User: The target is ribosome-binding factor A from Bacteroidota: MDSKRQSQIGELIKRNFASVLMEQGSYIYGAAMVTVTYVKVSPDLAQAKIYLSIYNADDTDAVLQKIINHTHVLKQALVPKIKSQIRRIPQIFFFYDETVDEMYRVDTLFKNIKEMYPPSVQEEE

The starting nanobody, numbered sequentially along its chain: QLQLVESGGGLVQAGGSMRLSCAASRNILSYVVGWHRQAPGKQRELVAKILIEFADYADSVKGRFTISRDNTKNTVYLQMNSLKVEDTAVYYCAARSQSRKPPYWGQGTQVTVSS

This is the structural model for those sequences.
Amino acid sequence: MDSKRQSQIGELIKRNFASVLMEQGSYIYGAAMVTVTYVKVSPDLAQAKIYLSIYNADDTDAVLQKIINHTHVLKQALVPKIKSQIRRIPQIFFFYDETVDEMYRVDTLFKNIKEMYPPSVQEEE
Amino acid sequence: QLQLVESGGGLVQAGGSMRLSCAASRNILSYVVGWHRQAPGKQRELVAKILIEFADYADSVKGRFTISRDNTKNTVYLQMNSLKVEDTAVYYCAARSQSRKPPYWGQGTQVTVSS
């Protein structure tokens, strides 16, 4: 479980990175909608994993790729918003939030149940 | 559209080392990239996976195998140390997007460990 400090830094990053995306996101991924769903900070406080929900995009993989490729720029935008409240800025990593994707898959399942993923032979069991 | 090409397999004596490479035709930084293996008559099994710099391993290879990546070359590696005869298999590279679409697979590379 997260320490009190891990949770504080996580919420700080979540709020301020949401602002970074509002200000700069369209220059990176255009009209797609990207939100921060949660932030997980490592126990040593050196790493922050930022989980993203991506929608209104033809290709969510491409949007995520663009965000990851711009990690340095996005971190540079984040730093001034949080540096007065933490001593060390964590290394930033971006991930897709599978929880939101799973909800959309349930909706799609009702419409396209016969078109579910084919079973992968390589991933039996 | 995405192509994966494995290389680096071959014959090695037990106790030896070998490094496999998986070269991607384009940037796969956002993908979960995994090494799987299939011994004759056995089911294919996940050996190691990496997302960005975060790696995970099958219990049977922990401490002996290391997965890594070079993003400038769109390449993922599997360093295999302290090889055992039981590691003999065709090793496959796979890349799966985080949105749970079916993965892309490479053609495989044979690793043979002799006693």
């Amino acid at each position: 479980m997260d320490s009190k400090r891990q949770s504080q830094i996580g919420e700080l990053i979540k709020r301020n990175f949401a602002s970074v995306l509002m200000e700069q996101g369209s220059y990176i991924y255009g009209a797609a909608m990207v939100t921060v769903t949660y932030v997980k900070v490592s126990p040593d406080l050196a790493q922050a994993k930022i989980y993203l929900s991506i929608y209104n995009a033809d290709d969510t993989d491409a949007v995520l790729q663009k965000i990851i490729n711009h990690t340095h720029v996005l971190k540079q935008a984040l730093v001034p918003k949080i540096k007065s409240q933490i001593r060390r800025i964590p290394q930033i990593f971006f991930f897709y939030d599978e929880t939101v994707d799973e909800m959309y898959r349930v909706d799609t399942l009702f419409k396209n149940i016969k078109e579910m993923y084919p079973p992968s032979v390589q991933e039996e069991e | 559209q995405l192509q994966l090409v494995e290389s680096g397999g071959g014959l090695v004596q037990a106790g030896g080392s070998m490094r496999l490479s998986c070269a991607a035709s384009r940037n796969i930084l956002s993908y979960v990239v995994g090494w799987h293996r299939q011994a004759p008559g056995k089911q294919r099994e996940l050996v190691a996976k990496i997302l960005i710099e975060f790696a995970d391993y099958a219990d049977s290879v922990k401490g002996r195998f290391t997965i890594s990546r070079d993003n400038t070359k769109n390449t993922v590696y599997l360093q295999m140390n302290s090889l055992k005869v039981e590691d003999t298999a065709v090793y496959y590279c796979a890349a799966r997007s985080q949105s749970r679409k079916p993965p892309y697979w490479g053609q495989g590379t044979q690793v043979t460990v002799s006693s």

All structures and binding changes here are computed predictions, not lab measurements.

The first swap is Phe54Tyr in the nanobody's CDR2, where the phenylalanine rests against Gln47, Lys49, Phe93 and Phe95 on the target's strands. Does it make a worse binder?

Reply: Yes, it is predicted to bind worse, and its placement on the target is uncertain. Tyrosine keeps the ring but adds a hydroxyl, which may be costly to bury beside the target's phenylalanines. The starting sequence remains the working design.

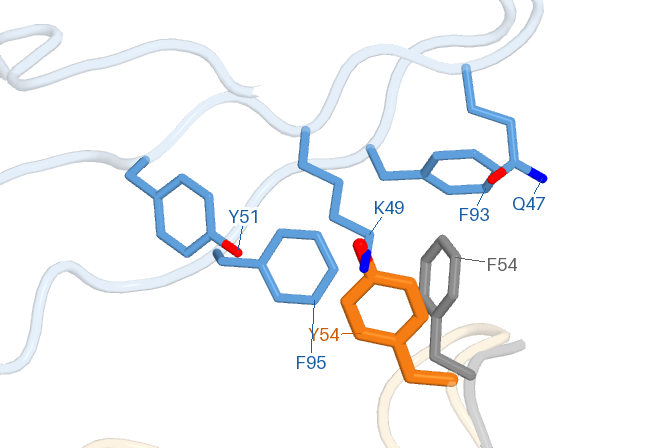
Phe54Tyr on the earlier pose, with the old side chain gray, the new one orange, and target Gln47, Lys49, Phe93 and Phe95 blue. Each close-up shows one of several predicted models, with close polar atoms joined by dashes; a bond that most other predictions lack is treated as absent in the text.

User: Arg96Asn+Pro102Asp+Pro103Tyr changes CDR3. Of these, only Pro102 has a steady partner, target Tyr117. Which way does binding move?

Reply: In neither direction: predicted binding is about the same. No reliable pose emerges, so contacts cannot explain why such different side chains are tolerated. The swaps are not kept.

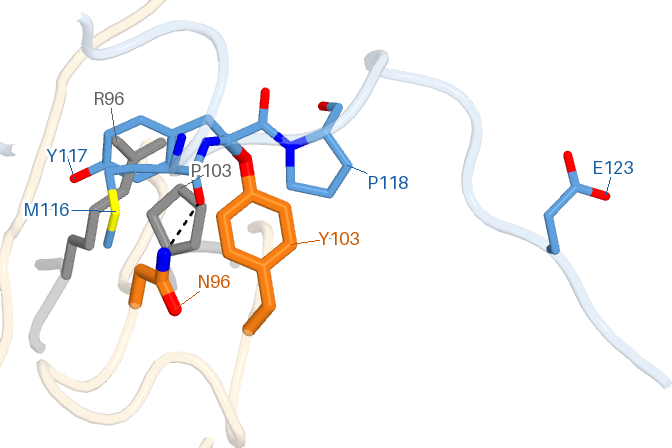
Arg96Asn and Pro103Tyr with target Met116, Tyr117, Pro118 and Glu123.

User: Tyr31 in CDR1 only grazes target Asp61. What is your verdict on Tyr31Arg?

Reply: Unfavourable; predicted binding goes down. Arginine could in principle pair with the aspartate, but there is no dependable pose to support that. The lost ring may matter for the loop's shape.

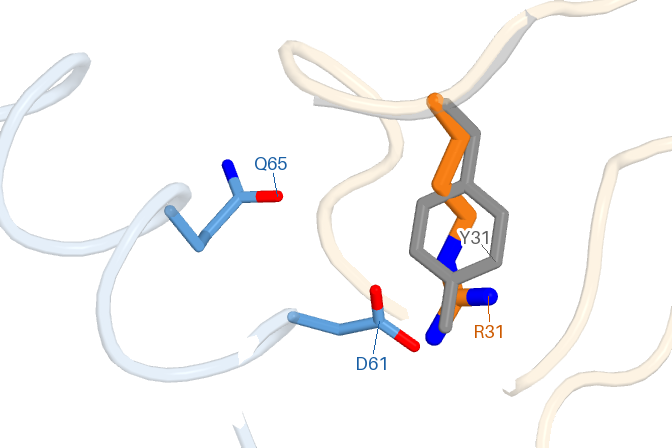
Tyr31Arg on the earlier pose, beside target Asp61 and Gln65.

User: Tyr31Gln puts a neutral side chain at that same slight contact with target Asp61. Is it worse than the working design?

Reply: Yes, modelled binding is weaker, again with no clear pose. Both flexible polar replacements fall short, which suggests that losing the ring matters more than charge. Tyr31 stays.

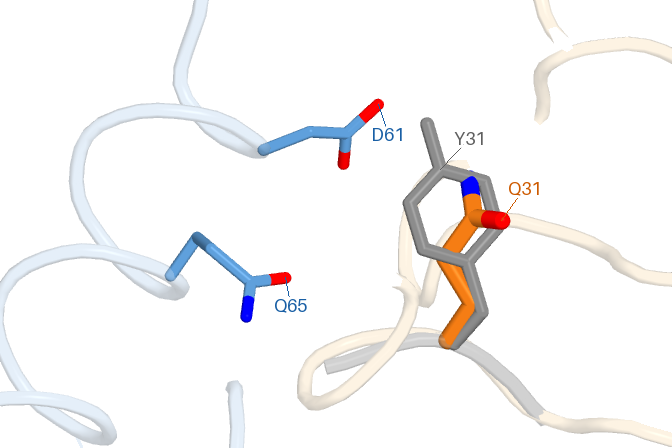
Tyr31Gln on the earlier pose, beside target Asp61 and Gln65.

User: Leu51 in CDR2 lies against target Phe95. In which direction does Leu51Val take binding?

Reply: Upward: predicted binding improves. Valine still meets target Phe95 while the nanobody shifts, bringing its Ser99 against target Tyr96 and taking its Pro102 off target Tyr117. The shorter hydrophobic side chain may let the loops settle better along the strand. Val51 joins the working design.

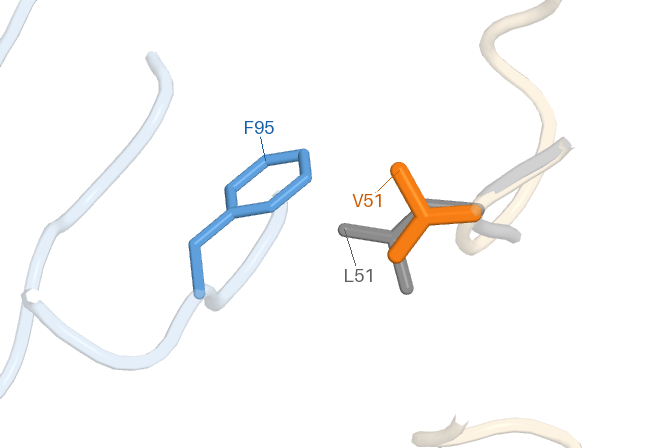
Leu51Val beside target Phe95, with the old binder laid onto the new pose.

User: How do you judge Phe54Glu, which replaces the ring contacting target Gln47, Lys49, Phe93 and Phe95?

Reply: Very unfavourable; predicted binding falls steeply, and the pose is unresolved. Although target Lys49 offers a positive charge, a carboxylate is probably a poor substitute for a ring packed against aromatic side chains.

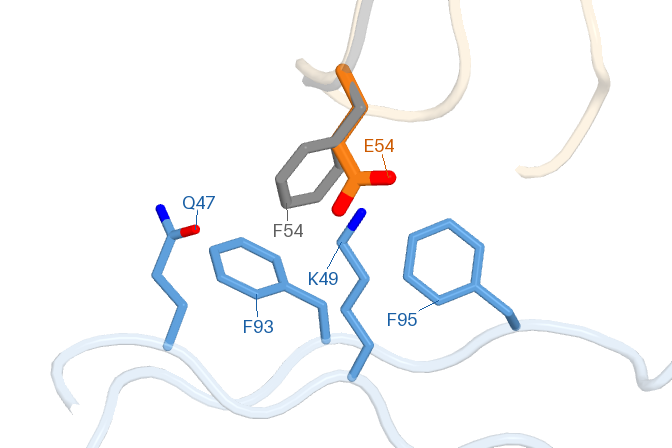
Phe54Glu on the earlier pose, with target Gln47, Lys49, Phe93 and Phe95.

User: The nanobody's Leu29 touches target Ile68, its Asp56 has no steady partner, and its Ser97 hydrogen-bonds to target Asp61. Is Leu29Ile+Asp56Glu+Ser97Ala a worse binder?

Reply: Yes, far worse in the prediction, with no trustworthy pose. Alanine cannot make serine's side-chain hydrogen bond, which might contribute, but this variant cannot separate the three swaps. None is kept.

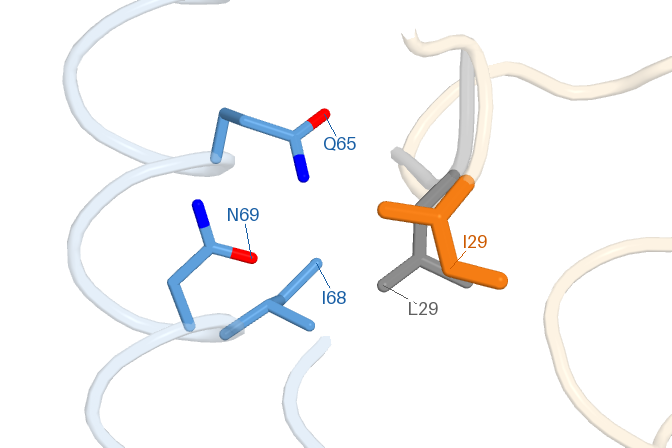
Leu29Ile on the earlier pose, with target Gln65, Ile68 and Asn69.

User: Which way does Asp56Glu+Arg100Lys+Pro103Asp go? Arg100 in CDR3 forms salt bridges with target Glu98 and Glu102, near the like charge of target Arg105. The other two lack steady contacts.

Reply: Downward: computed binding deteriorates. The nanobody's Lys100 and Glu56 hold nothing steadily, and its Asp103 just brushes target Leu109. In the shifted pose, its Asn27 and Ser99 gain hydrogen bonds to target Gln65 and Thr60 respectively, while its Ser30 stops packing against that glutamine. The lost salt bridges may outweigh the gains, though no swap is isolated.

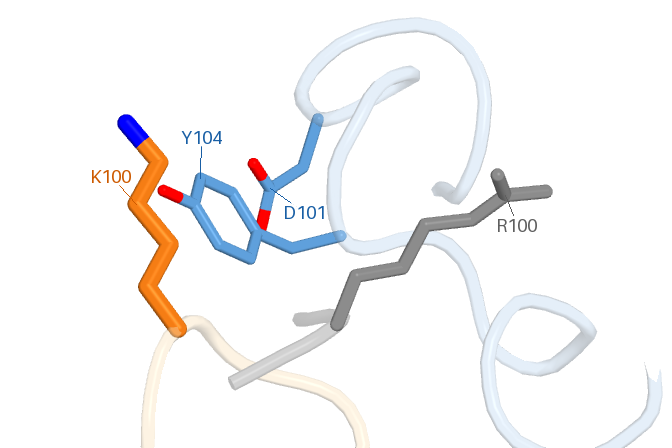
Arg100Lys near target Asp101 and Tyr104, with the old binder laid onto the new pose.

User: What about Leu29Gln+Ile52Gln+Gln98Met? Leu29 contacts target Ile68, and Ile52 in CDR2 contacts target Ile68, Phe93 and Phe95. Gln98 in CDR3 lies against target Leu64 and Tyr96, hydrogen-bonding to the latter's backbone.

Reply: Strongly unfavourable; expected binding drops sharply, and the variant cannot be placed reliably. Two hydrophobic side chains turn polar and a hydrogen-bonding amide disappears, so any of the swaps could be responsible.

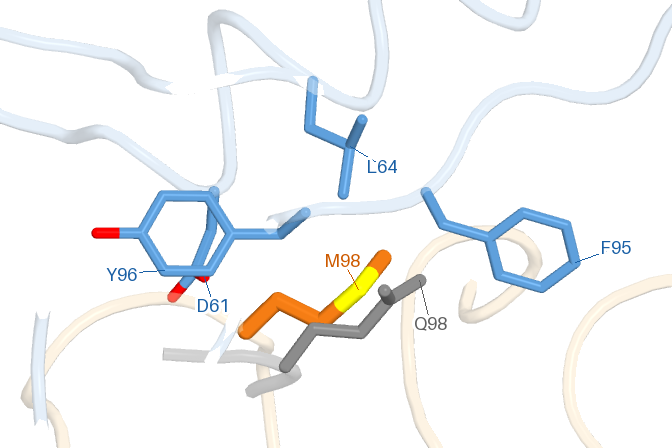
Gln98Met on the earlier pose, with target Asp61, Leu64, Phe95 and Tyr96.

User: Is the binder worse with Leu29Ile alone, at CDR1's contact with Ile68 on a target helix?

Reply: No, it is predicted to bind better. Ile29 reaches both Gln65 and Ile68 of the target, while the pose shifts and the nanobody's Ser30 loses its packing against that glutamine. Branching nearer the backbone may fit this helix surface better. The earlier setback with Ile29 therefore probably involves its companion swaps. The working design now carries Ile29 and Val51.

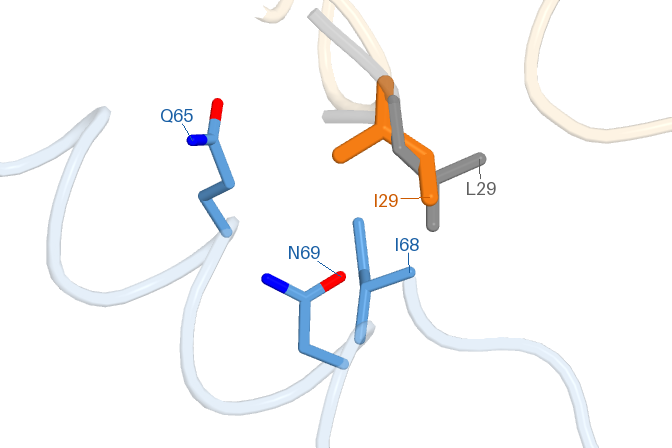
Leu29Ile with target Gln65, Ile68 and Asn69.

User: The nanobody's Ile52 now sits on target Phe93 and Phe95. Where does Ile52Leu send binding?

Reply: Far downward in the prediction, leaving no credible pose to inspect. Size and hydrophobicity hardly change, so side-chain shape seems to matter in this setting. The working design keeps Ile52.

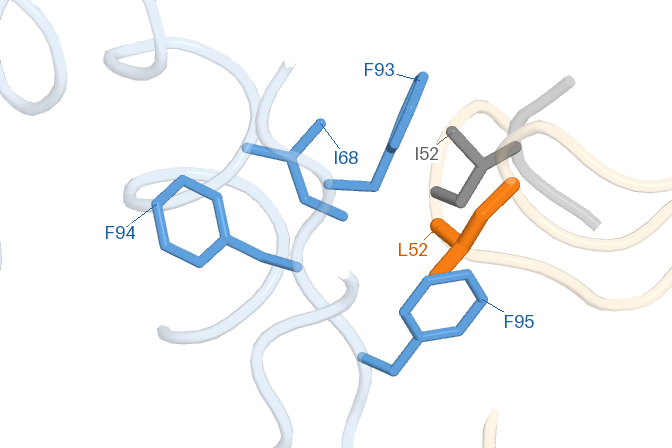
Ile52Leu on the earlier pose, with target Ile68, Phe93, Phe94 and Phe95.

User: What verdict does Tyr31Phe get, given the tyrosine's glancing contact with target Asp61?

Reply: Neutral; predicted binding is flat. The pose adjusts and the ring settles against target Asp61. Alongside the arginine and glutamine variants, this suggests that the ring is useful and the hydroxyl dispensable. The swap is not carried forward.

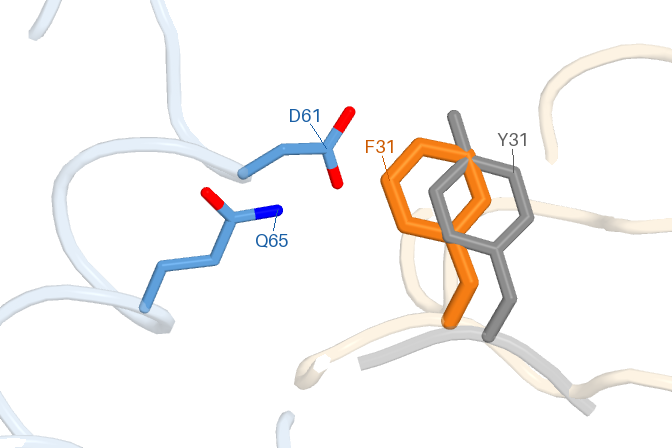
Tyr31Phe with target Asp61 and Gln65.

User: Is Ile52Leu+Ser97Ala+Arg100Lys worse than the working design? Ile52 contacts target Phe93 and Phe95, Ser97 hydrogen-bonds to target Asp61, and Arg100 now only skims target Glu98 and Asp101.

Reply: Yes, modelled binding is much worse, with no settled pose. Ile52Leu is very damaging alone and could account for this, while the other swaps' effects remain unclear.

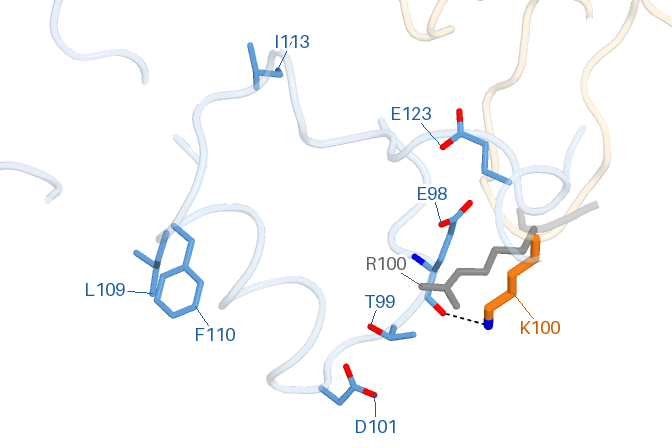
Arg100Lys with target Glu98, Asp101, Leu109 and Ile113.

User: Glu53 in CDR2 leans on target Phe93. How does binding change with Glu53His?

Reply: Predicted binding declines. The nanobody shifts, and histidine makes only faint contact with target Phe93. Glutamate's flexible chain may lie against that ring more easily than a rigid imidazole can, or its charge may help.

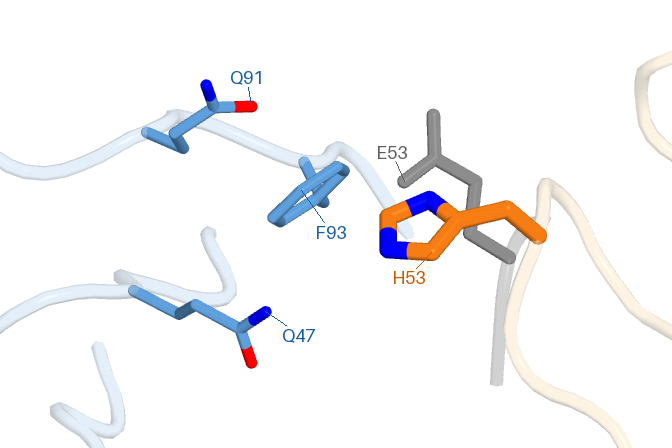
Glu53His with target Gln47, Gln91 and Phe93.

User: The nanobody's Gln98 rests against target Tyr96 and hydrogen-bonds to its backbone. How would you rate Gln98Ile?

Reply: Highly unfavourable; computed binding goes far down, and no convincing pose appears. Isoleucine's side chain cannot hydrogen-bond, so a likely cause is the lost link to the target's strand, perhaps compounded by awkward branching.

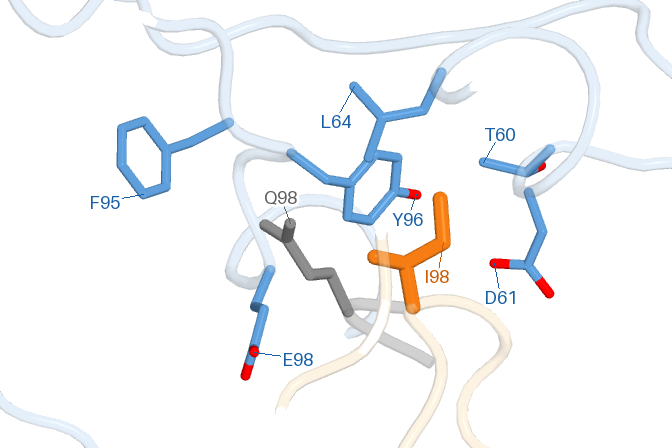
Gln98Ile on the earlier pose, with target Asp61, Leu64, Phe95 and Tyr96.

User: The nanobody's own Lys49, in CDR2, lightly touches target Tyr117. Does Lys49Tyr bind worse?

Reply: Yes, it is expected to. The new tyrosine finds no steady partner, although the shifted pose returns the nanobody's Ser30 to target Gln65. These contacts do not explain the decline.

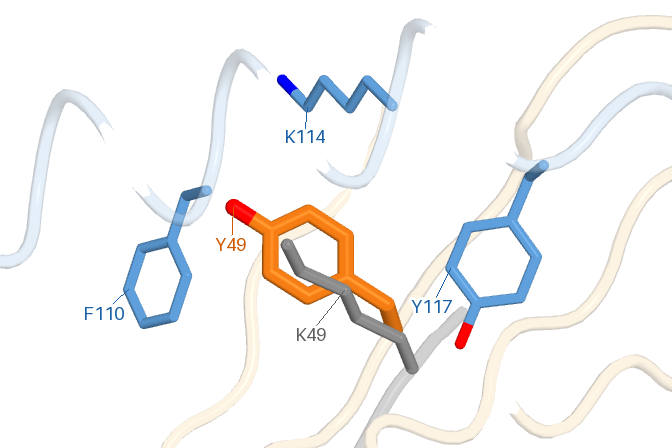
Lys49Tyr with target Phe110, Lys114 and Tyr117.

User: Arg96 in CDR3 now forms a salt bridge with target Glu98 and lies against target Met116 and Tyr117. What direction does Arg96Tyr give?

Reply: Downward: modelled binding weakens. The tyrosine merely grazes target Ile113. As the pose moves, the nanobody's Ser99 gains a hydrogen bond to target Thr60 and its Lys101 a salt bridge with target Asp59, apparently too little to replace arginine's contacts. The earlier neutral variant containing Arg96Asn comes from a design where this arginine has no steady contacts to lose.

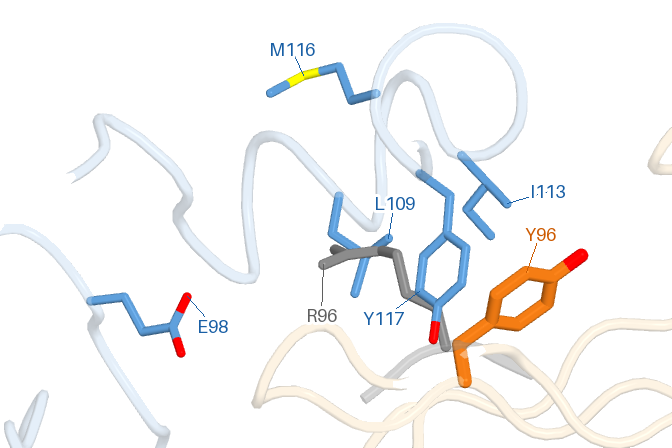
Arg96Tyr with target Glu98, Ile113, Met116 and Tyr117.

User: What is the verdict on Ile52Leu+Ser97Ala+Pro102Glu? Ile52 sits on target Phe93 and Phe95, Ser97 hydrogen-bonds to target Asp61, and Pro102 has no steady partner.

Reply: Favourable; predicted binding goes up. Leu52 spans target Ile68, Phe93 and Phe95, Ala97 rests against target Asp61, and Glu102 makes no lasting contact. The nanobody shifts, so its Ser30 meets target Gln65 again and its Lys101 loses a salt bridge with target Asp61.

Ile52Leu+Ser97Ala fares far worse when accompanied by Arg100Lys, so the swaps appear to depend on one another. Replacing proline might let CDR3 rearrange and accommodate leucine, but the contacts do not establish that. All three enter the working design.

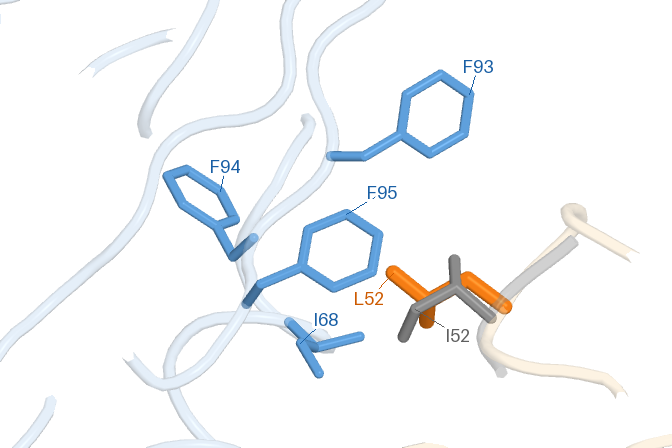
Ile52Leu with target Ile68, Phe93, Phe94 and Phe95.

User: Is the binder worse after Ser30Thr+Leu52Phe+Gln98Phe? Ser30 contacts target Leu64 and Gln65, and Leu52 contacts target Ile68, Phe93 and Phe95. Gln98 meets target Leu64, Phe95 and Tyr96, still bonding to that tyrosine's backbone.

Reply: Yes, it is predicted to bind far worse, with no well-defined pose. All three side chains grow, which may crowd the interface, and the glutamine's hydrogen bond becomes impossible. The loss cannot be assigned to one swap, and none is kept.

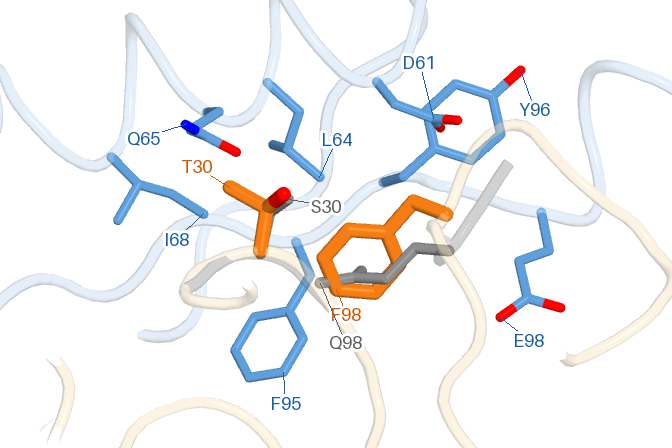
Gln98Phe and Ser30Thr on the earlier pose, with target Leu64, Gln65, Phe95 and Tyr96.

User: Which design comes out best, and what does this target want from a binder?

Reply: The best carries Leu29Ile+Leu51Val+Ile52Leu+Ser97Ala+Pro102Glu. It is predicted to bind far better than the start, with moderate confidence in the modelled interface.

Its sequence: QLQLVESGGGLVQAGGSMRLSCAASRNIISYVVGWHRQAPGKQRELVAKIVLEFADYADSVKGRFTISRDNTKNTVYLQMNSLKVEDTAVYYCAARAQSRKEPYWGQGTQVTVSS

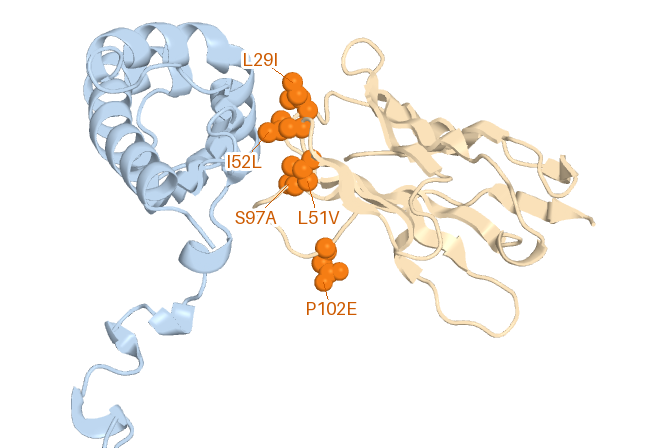
The final complex, with the target pale blue, the nanobody pale orange and side chains that differ from the start as orange spheres.

The predictions favour a hydrophobic CDR2 over the target's Phe93 and Phe95: a compact valine at nanobody position 51, an aliphatic side chain at 52 and phenylalanine at 54, with glutamate preferred to histidine at 53. In CDR1, they favour isoleucine at 29 against the target helix at Gln65 and Ile68, and an aromatic ring at 31. In CDR3, they favour glutamine at 98, bonding to the backbone of target Tyr96, and arginine at 96, pairing with target Glu98.

They argue against a hydroxyl or negative charge at nanobody position 54, flexible polar residues at 31, tyrosine at 49 or 96, and hydrophobic replacements at 98. Even conservative swaps depend on their surroundings: leucine at 52 is favoured here only together with Ala97 and Glu102, so those three are best treated as a set.